The target is an HTH luxR-type domain-containing protein from Alphaproteobacteria.

Target sequence: MECASTVRPPTHDESAGARIARLTPREREVLVGLVAGGTNTSIGQRLGISPRTVELHRAQVMNRMNASSLTELLQIALSAGMAQSASTARSKHPSG

Starting minibinder: PSEKEKEEIKEIIFEILYKTLAILGKISDKLLEMNSPEAKILAKRIKEIMDILYLIAEIVAAQ

Modelled complex:
């Protein structure tokens, strides 16, 4: 019985912008901080939350953006037009 | 309770929070894809619950 199997992609009309719009406001703030090259500490300071809680938000951002790495998350954010002014050149030559 | 027991309890609580937030986020996303007024209302309520869970995380992190 394999006729109506498996794959109905749940989100085939999902752009990066649409995924960003679904985030909670705080999750979006954390994403903005990550794009700017912020640390858990610097983002937490800006948002008034602990670095441990920033990690929690970051995990949910990764999950909801369907990103398996920070690099992939940043690529998705850039494709949606999010600013990465200070960090744009760094993606060009990652050290290893 | 010992320092080790406190740390273990905190890790368990954060693990539960991670999983619960992930599930609620997925439910909210699916509801928003439905494009119905009822689903939008429920999605908003779920995001409010997620905000409460984030506050609980802050309380646990401060312990």

None of these binders has been made or tested; all structures and binding effects are predictions.

## Step 1: Position 61

Problem: What does glutamate in place of Ala61, on the binder's second helix, do?

Solution: It brings a predicted gain and becomes the baseline, the design to beat. Alanine only grazes the target's Ser50. The longer, negatively charged glutamate rests against target Ser50 and Arg52, forming a salt bridge with the arginine. Binder Glu7 now pairs with Arg52 too.

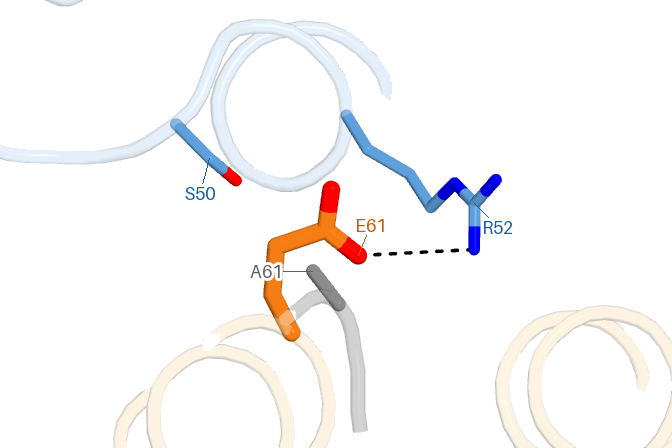
Glutamate (orange) in place of Ala61 (gray), with target Ser50 and Arg52 (blue). These views use one predicted model apiece and draw its polar contacts as dashes; the text follows the consensus of the predictions, so the two can differ.

## Step 2: Positions 47, 51 and 58

Problem: How does the second helix take tryptophan in place of Lys47, histidine in place of Asp51 and phenylalanine in place of Glu58?

Solution: The variant underperforms badly in silico. In the baseline, Lys47 hydrogen-bonds to the backbone of target Arg22, Asp51 brushes target Thr24, and Glu58 hydrogen-bonds to target Ser50 and Thr53. Bulky rings may disrupt these polar contacts, but the variant cannot be placed reliably.

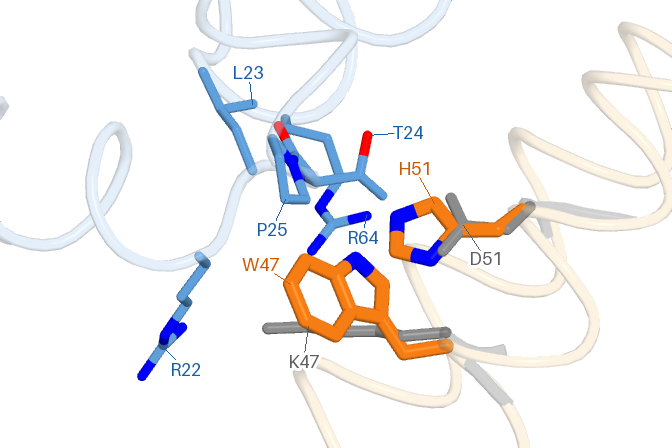
Tryptophan in place of Lys47 and histidine in place of Asp51, overlaid on the earlier pose near target Arg22, Thr24 and Arg64.

## Step 3: Positions 17, 32 and 61

Problem: What about glutamate in place of Leu17, isoleucine in place of Leu32 and aspartate in place of Glu61?

Solution: The predicted loss is large. On the first helix, Glu17 nearly loses leucine's contact with target Leu56, while Ile32 still meets target Arg22. The shorter Asp61 hydrogen-bonds to target Ser50, but both salt bridges to target Arg52 vanish. Lost packing and lost charge pairing may each contribute.

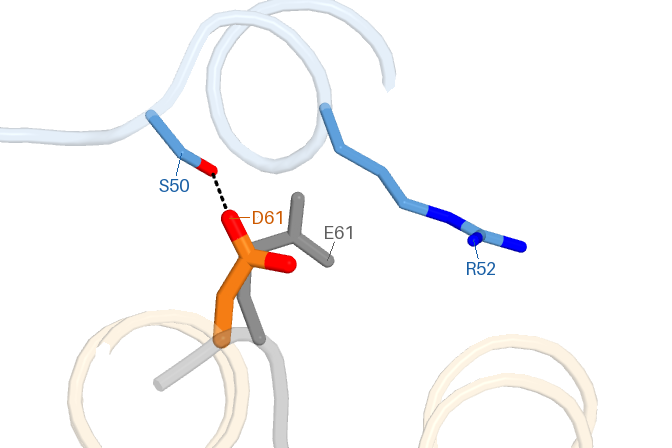
Aspartate in place of Glu61, with target Ser50 and Arg52.

## Step 4: Positions 18 and 28

Problem: How does the first helix respond to lysine in place of Tyr18 and glutamate in place of Ser28?

Solution: The pair outperforms the baseline in silico and is kept. Lys18 retains tyrosine's packing against target Leu56 and Ala59, though not Glu55. Glu28 forms a salt bridge with target Arg64, which serine hardly reaches, and binder Asp29 gains one with target Arg22. Neither swap can be credited alone.

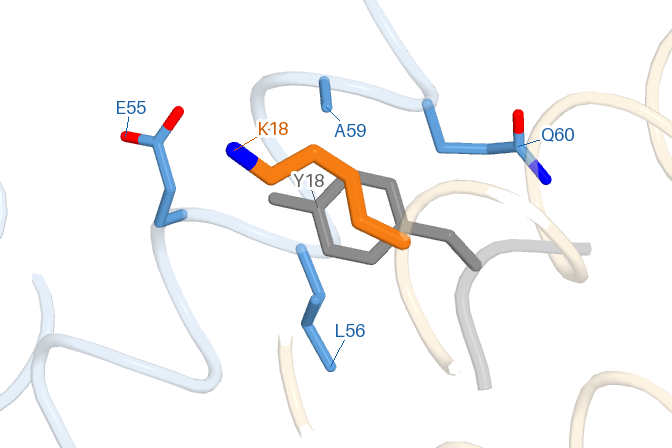
Lysine in place of Tyr18, with target Glu55, Leu56 and Ala59.

## Step 5: Positions 14, 30 and 33

Problem: What follows from tryptophan in place of Phe14, leucine in place of Lys30 and tyrosine in place of Glu33, all on the first helix?

Solution: A steep predicted loss. Trp14 keeps phenylalanine's contacts with target Arg52 and Leu56, but binder Leu17 comes off Leu56. Tyr33 gives up a salt bridge to target Arg22, while also removing a repulsion with target Glu14. Position 30 has no lasting contact either way.

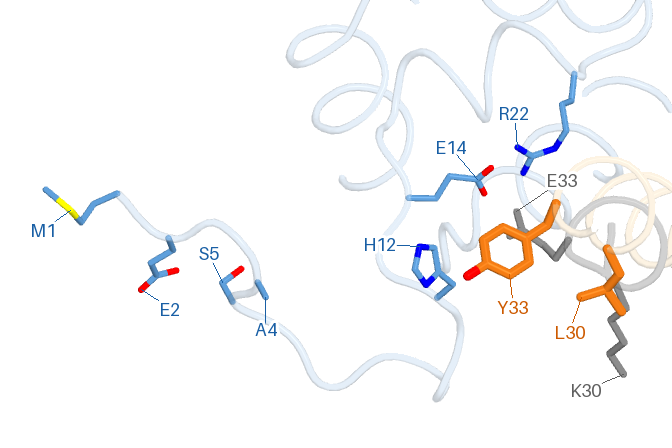
Tyrosine in place of Glu33 and leucine in place of Lys30, with target His12, Glu14 and Arg22.

## Step 6: Positions 22 and 61

Problem: How do histidine in place of Ala22 and methionine in place of Glu61 fare?

Solution: They underperform in silico. His22, on the first helix, keeps the backbone hydrogen bond to target Asn63 and adds packing there. Met61 still lies against target Ser50 and Arg52 but cannot form a salt bridge, suggesting that charge matters here.

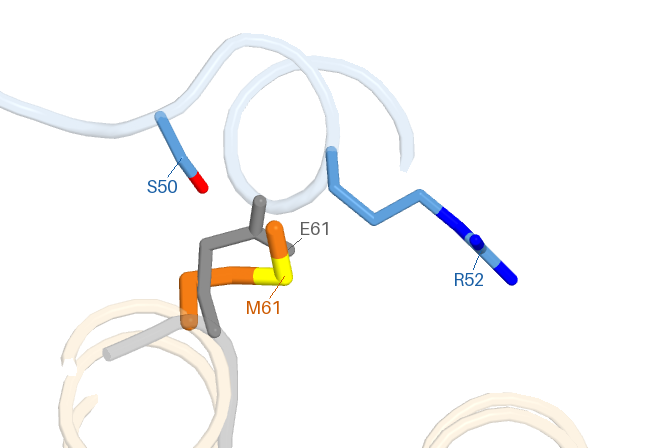
Methionine in place of Glu61, with target Ser50 and Arg52.

## Step 7: Positions 1, 22 and 25

Problem: What happens with methionine in place of Pro1, serine in place of Ala22 and valine in place of Gly25?

Solution: A predicted gain carries all three into the baseline. On the first helix, Val25 settles against target Gln60 and Arg64, plausibly filling space that glycine leaves empty. Ser22 hydrogen-bonds to target Asn63, and its backbone bond shifts from there to Gln60. The binder's first residue still makes no steady contact.

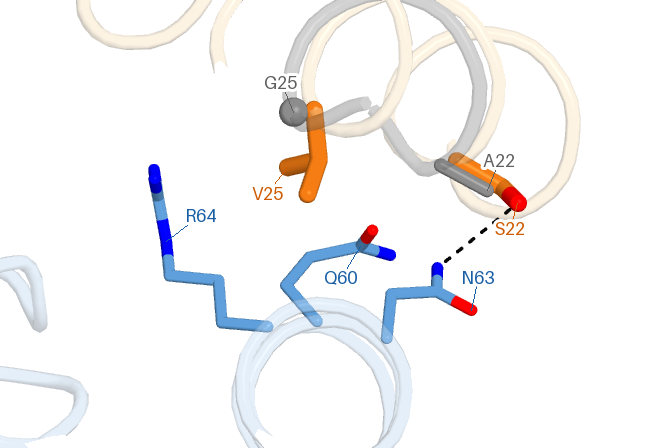
Valine in place of Gly25 and serine in place of Ala22, with target Gln60, Asn63 and Arg64.

## Step 8: Positions 14, 57 and 58

Problem: What about tyrosine in place of Phe14, aspartate in place of Ala57 and aspartate in place of Glu58?

Solution: This set underperforms sharply in silico. Tyr14 retains target Arg52 and Leu56, but binder Leu17 loses Leu56. Asp57 gains a hydrogen bond to target Thr53 while pressing a charge against hydrophobic Leu56, probably at a cost. The shortened Asp58 loses its hydrogen bond to Thr53 and its contact with target Ile49.

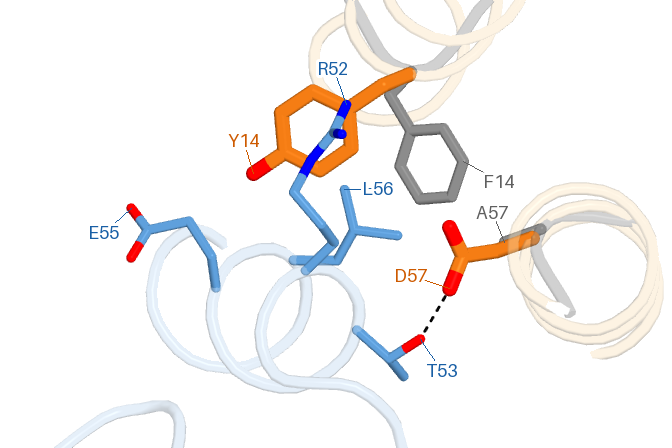
Tyrosine in place of Phe14 and aspartate in place of Ala57, with target Arg52, Thr53 and Leu56 and the old binder overlaid on the new pose.

## Step 9: Positions 7, 25 and 54

Problem: What comes of aspartate in place of Glu7, phenylalanine in place of Val25 and tryptophan in place of Tyr54?

Solution: It is roughly a tie in silico, so the baseline stays. Asp7 keeps the salt bridge to target Arg52. Trp54 covers target Leu56 and His57, without tyrosine's hydrogen bond. Phe25 trades target Gln60 for Asn63, while binder Leu21 loses its packing and Glu28 its salt bridge. The contacts do not explain why this costs so little.

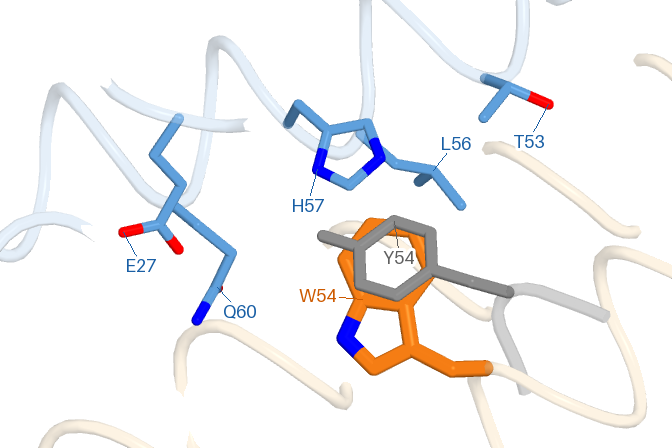
Tryptophan in place of Tyr54, with target Glu27, Leu56 and His57.

## Step 10: Position 14

Problem: What does tryptophan in place of Phe14 do alone?

Solution: It produces a large predicted loss. The bigger ring adds target Thr53 to its contacts, but binder Glu7, Leu17 and Lys18 let go of target Arg52, Leu56 and Ala59, respectively. The extra bulk seems to pry its neighbors away.

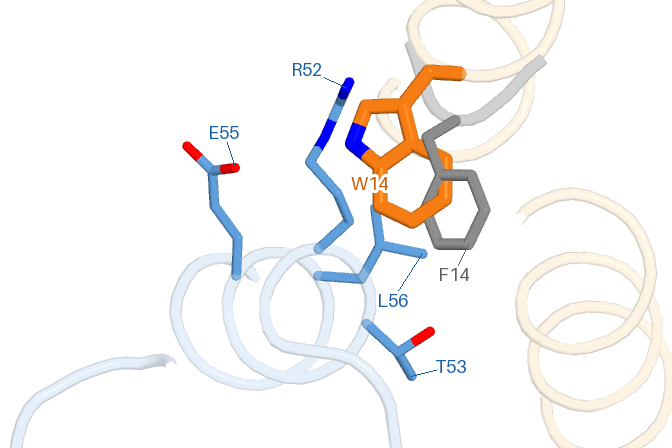
Tryptophan in place of Phe14, with target Arg52, Thr53 and Leu56.

## Step 11: Positions 29 and 54

Problem: How do tryptophan in place of Asp29 and glutamine in place of Tyr54 compare with the baseline?

Solution: They underperform it in silico. Trp29 exchanges salt bridges to target Arg22 and Arg64 for packing against target His12, Arg19 and Asn66. On the second helix, Gln54 only skims target Leu56 and His57, probably for lack of a broad ring.

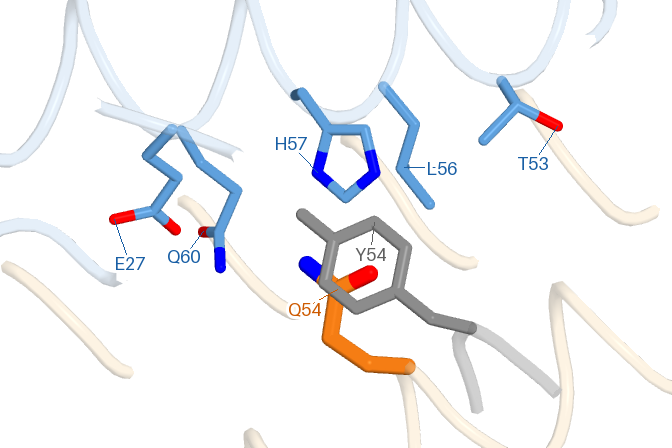
Glutamine in place of Tyr54, with target Leu56, His57 and Gln60.

## Step 12: Position 14

Problem: What about glutamine in place of Phe14?

Solution: The predicted loss is severe, and no dependable binding arrangement emerges. A flexible, polar amide apparently cannot stand in for the ring that lies against target Arg52 and Leu56.

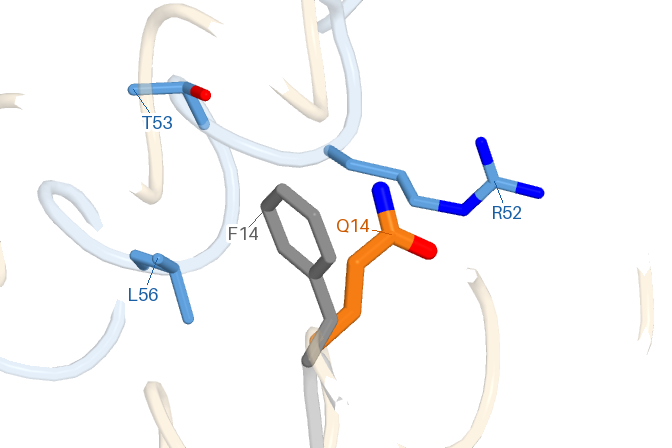
Glutamine in place of Phe14, overlaid on the earlier pose near target Arg52, Thr53 and Leu56.

## Step 13: Positions 25, 54 and 58

Problem: What happens with histidine in place of Val25, threonine in place of Tyr54 and arginine in place of Glu58?

Solution: The trio gives a predicted loss. His25 keeps target Gln60 and hydrogen-bonds to Arg64. However, little Thr54 loses tyrosine's hold on target Leu56 and His57, and Arg58 leaves target Ile49 and Thr53. A looser second helix is a likely cause.

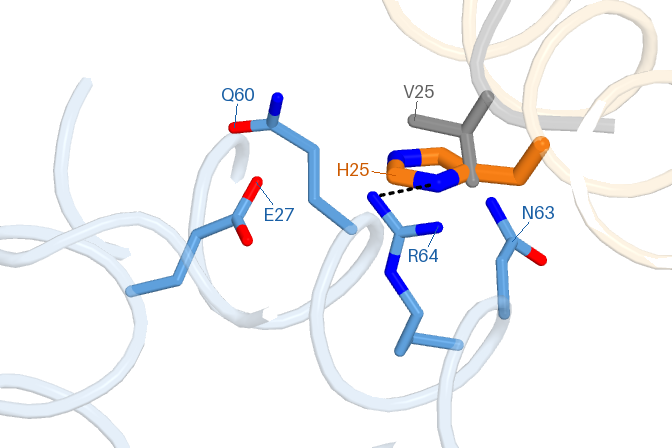
Histidine in place of Val25, with target Gln60, Asn63 and Arg64.

## Step 14: Position 28

Problem: How does arginine in place of Glu28 fare?

Solution: It underperforms in silico. A salt bridge with target Arg64 gives way to two positive charges side by side, so attraction presumably turns into repulsion.

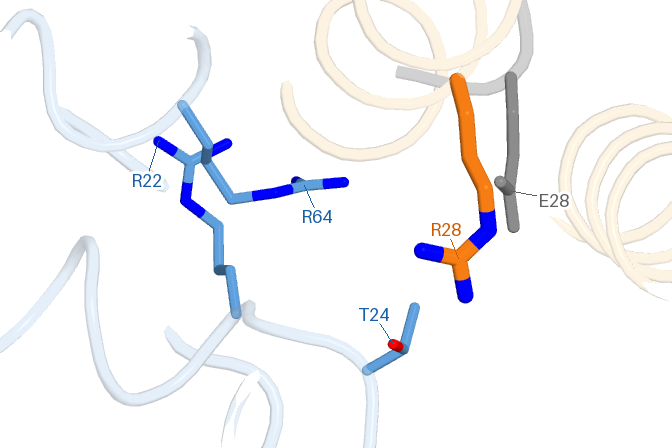
Arginine in place of Glu28, with target Arg22, Thr24 and Arg64.

## Step 15: Positions 11, 12 and 50

Problem: What follows from aspartate in place of Glu11, glutamate in place of Ile12 and glutamate in place of Met50?

Solution: The variant outperforms in silico and becomes the baseline. Two glancing contacts turn into salt bridges: Asp11 on the first helix with target Arg52, and Glu50 on the second with target Arg64. Position 12 has no steady contact before or after. The bridges probably help, though neither is tested alone.

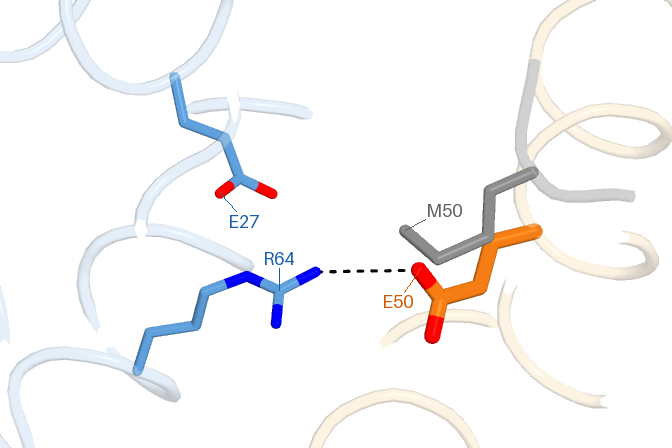
Glutamate in place of Met50, with target Glu27 and Arg64.

## Step 16: Positions 14 and 57

Problem: What do tyrosine in place of Phe14 and valine in place of Ala57 do?

Solution: They bring a heavy predicted loss. Val57 meets target Thr53 and Leu56 more fully than alanine, but Tyr14 loses Leu56, and binder Glu7 loses its bonds to target Arg52. Tyrosine's hydroxyl may fit poorly here, though this swap is not isolated.

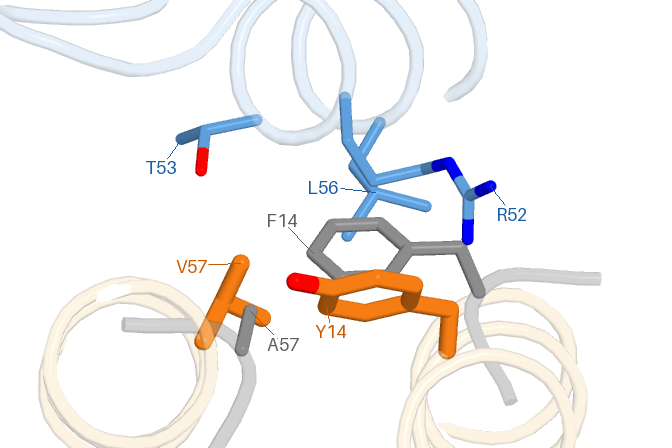
Tyrosine in place of Phe14 and valine in place of Ala57, with target Arg52, Thr53 and Leu56.

## Step 17: Positions 7, 10 and 14

Problem: How does the first helix take phenylalanine in place of Glu7, glutamate in place of Lys10 and aspartate in place of Phe14?

Solution: The design underperforms by a wide margin in silico. Glu10 replaces a like charge beside target Arg52 with a salt bridge, and Asp14 adds another. Yet binder positions 7 and 11 lose theirs, and position 14 abandons target Leu56. Charge pairing seems a poor substitute for the ring's packing.

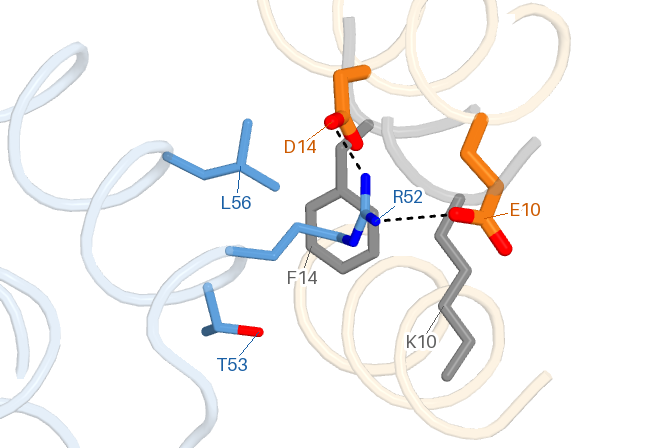
Aspartate in place of Phe14 and glutamate in place of Lys10, with target Arg52, Thr53 and Leu56.

## Step 18: Position 47

Problem: What does leucine in place of Lys47, on the second helix, do?

Solution: It leads to a predicted loss. Leucine removes a positive charge near target Arg64 but scarcely makes contact itself. Binder Ser22 loses its hydrogen bonds, Asp29 loses its bridge to Arg64, and Glu50 now sits near target Glu27. Lysine may have been balancing the nearby acids.

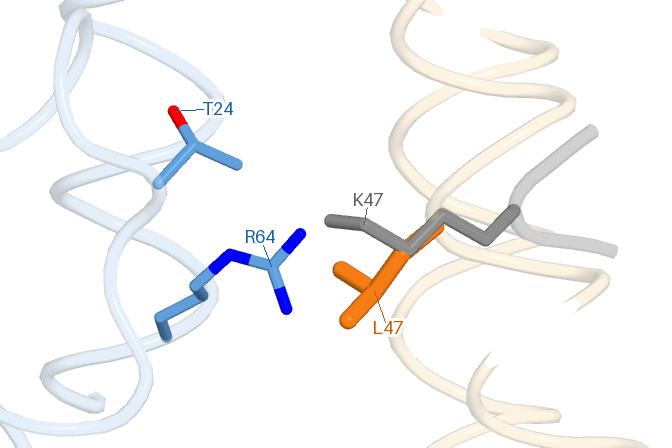
Leucine in place of Lys47, with target Thr24 and Arg64.

## What the target wants

The best design comes from step 15, and it far outperforms the starting binder in silico.

Final sequence: MSEKEKEEIKDEIFEILKKTLSILVKIEDKLLEMNSPEAKILAKRIKEIEDILYLIAEIVEAQ

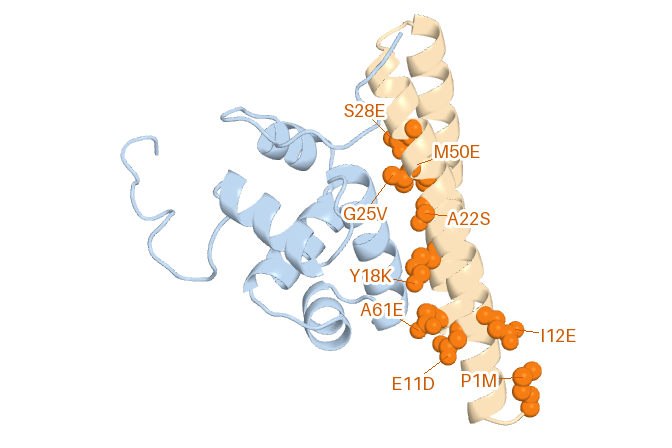
The final complex, with the target pale blue, the binder pale orange and side chains that differ from the start as orange spheres.

The predictions favor a snug hydrophobic cover over target Leu56, supplied by binder Phe14, Leu17, Leu21, Tyr54 and the stalk of Lys18. Phenylalanine at 14 is the clearest preference, since every variant replacing it shows a large predicted loss. Position 54 appears to want an aromatic ring. Binder Ser22 and Val25 extend the interface across target Gln60, Asn63 and Arg64.

Around that core, the predictions favor acids facing the target's arginines: binder Glu7, Asp11 and Glu61 at Arg52, and binder Glu28, Asp29 and Glu50 at Arg64, with Asp29 also reaching Arg22. They argue against a larger or more polar residue at binder position 14, a positive charge at 28, leucine at 47 and, less certainly, acids against target Leu56.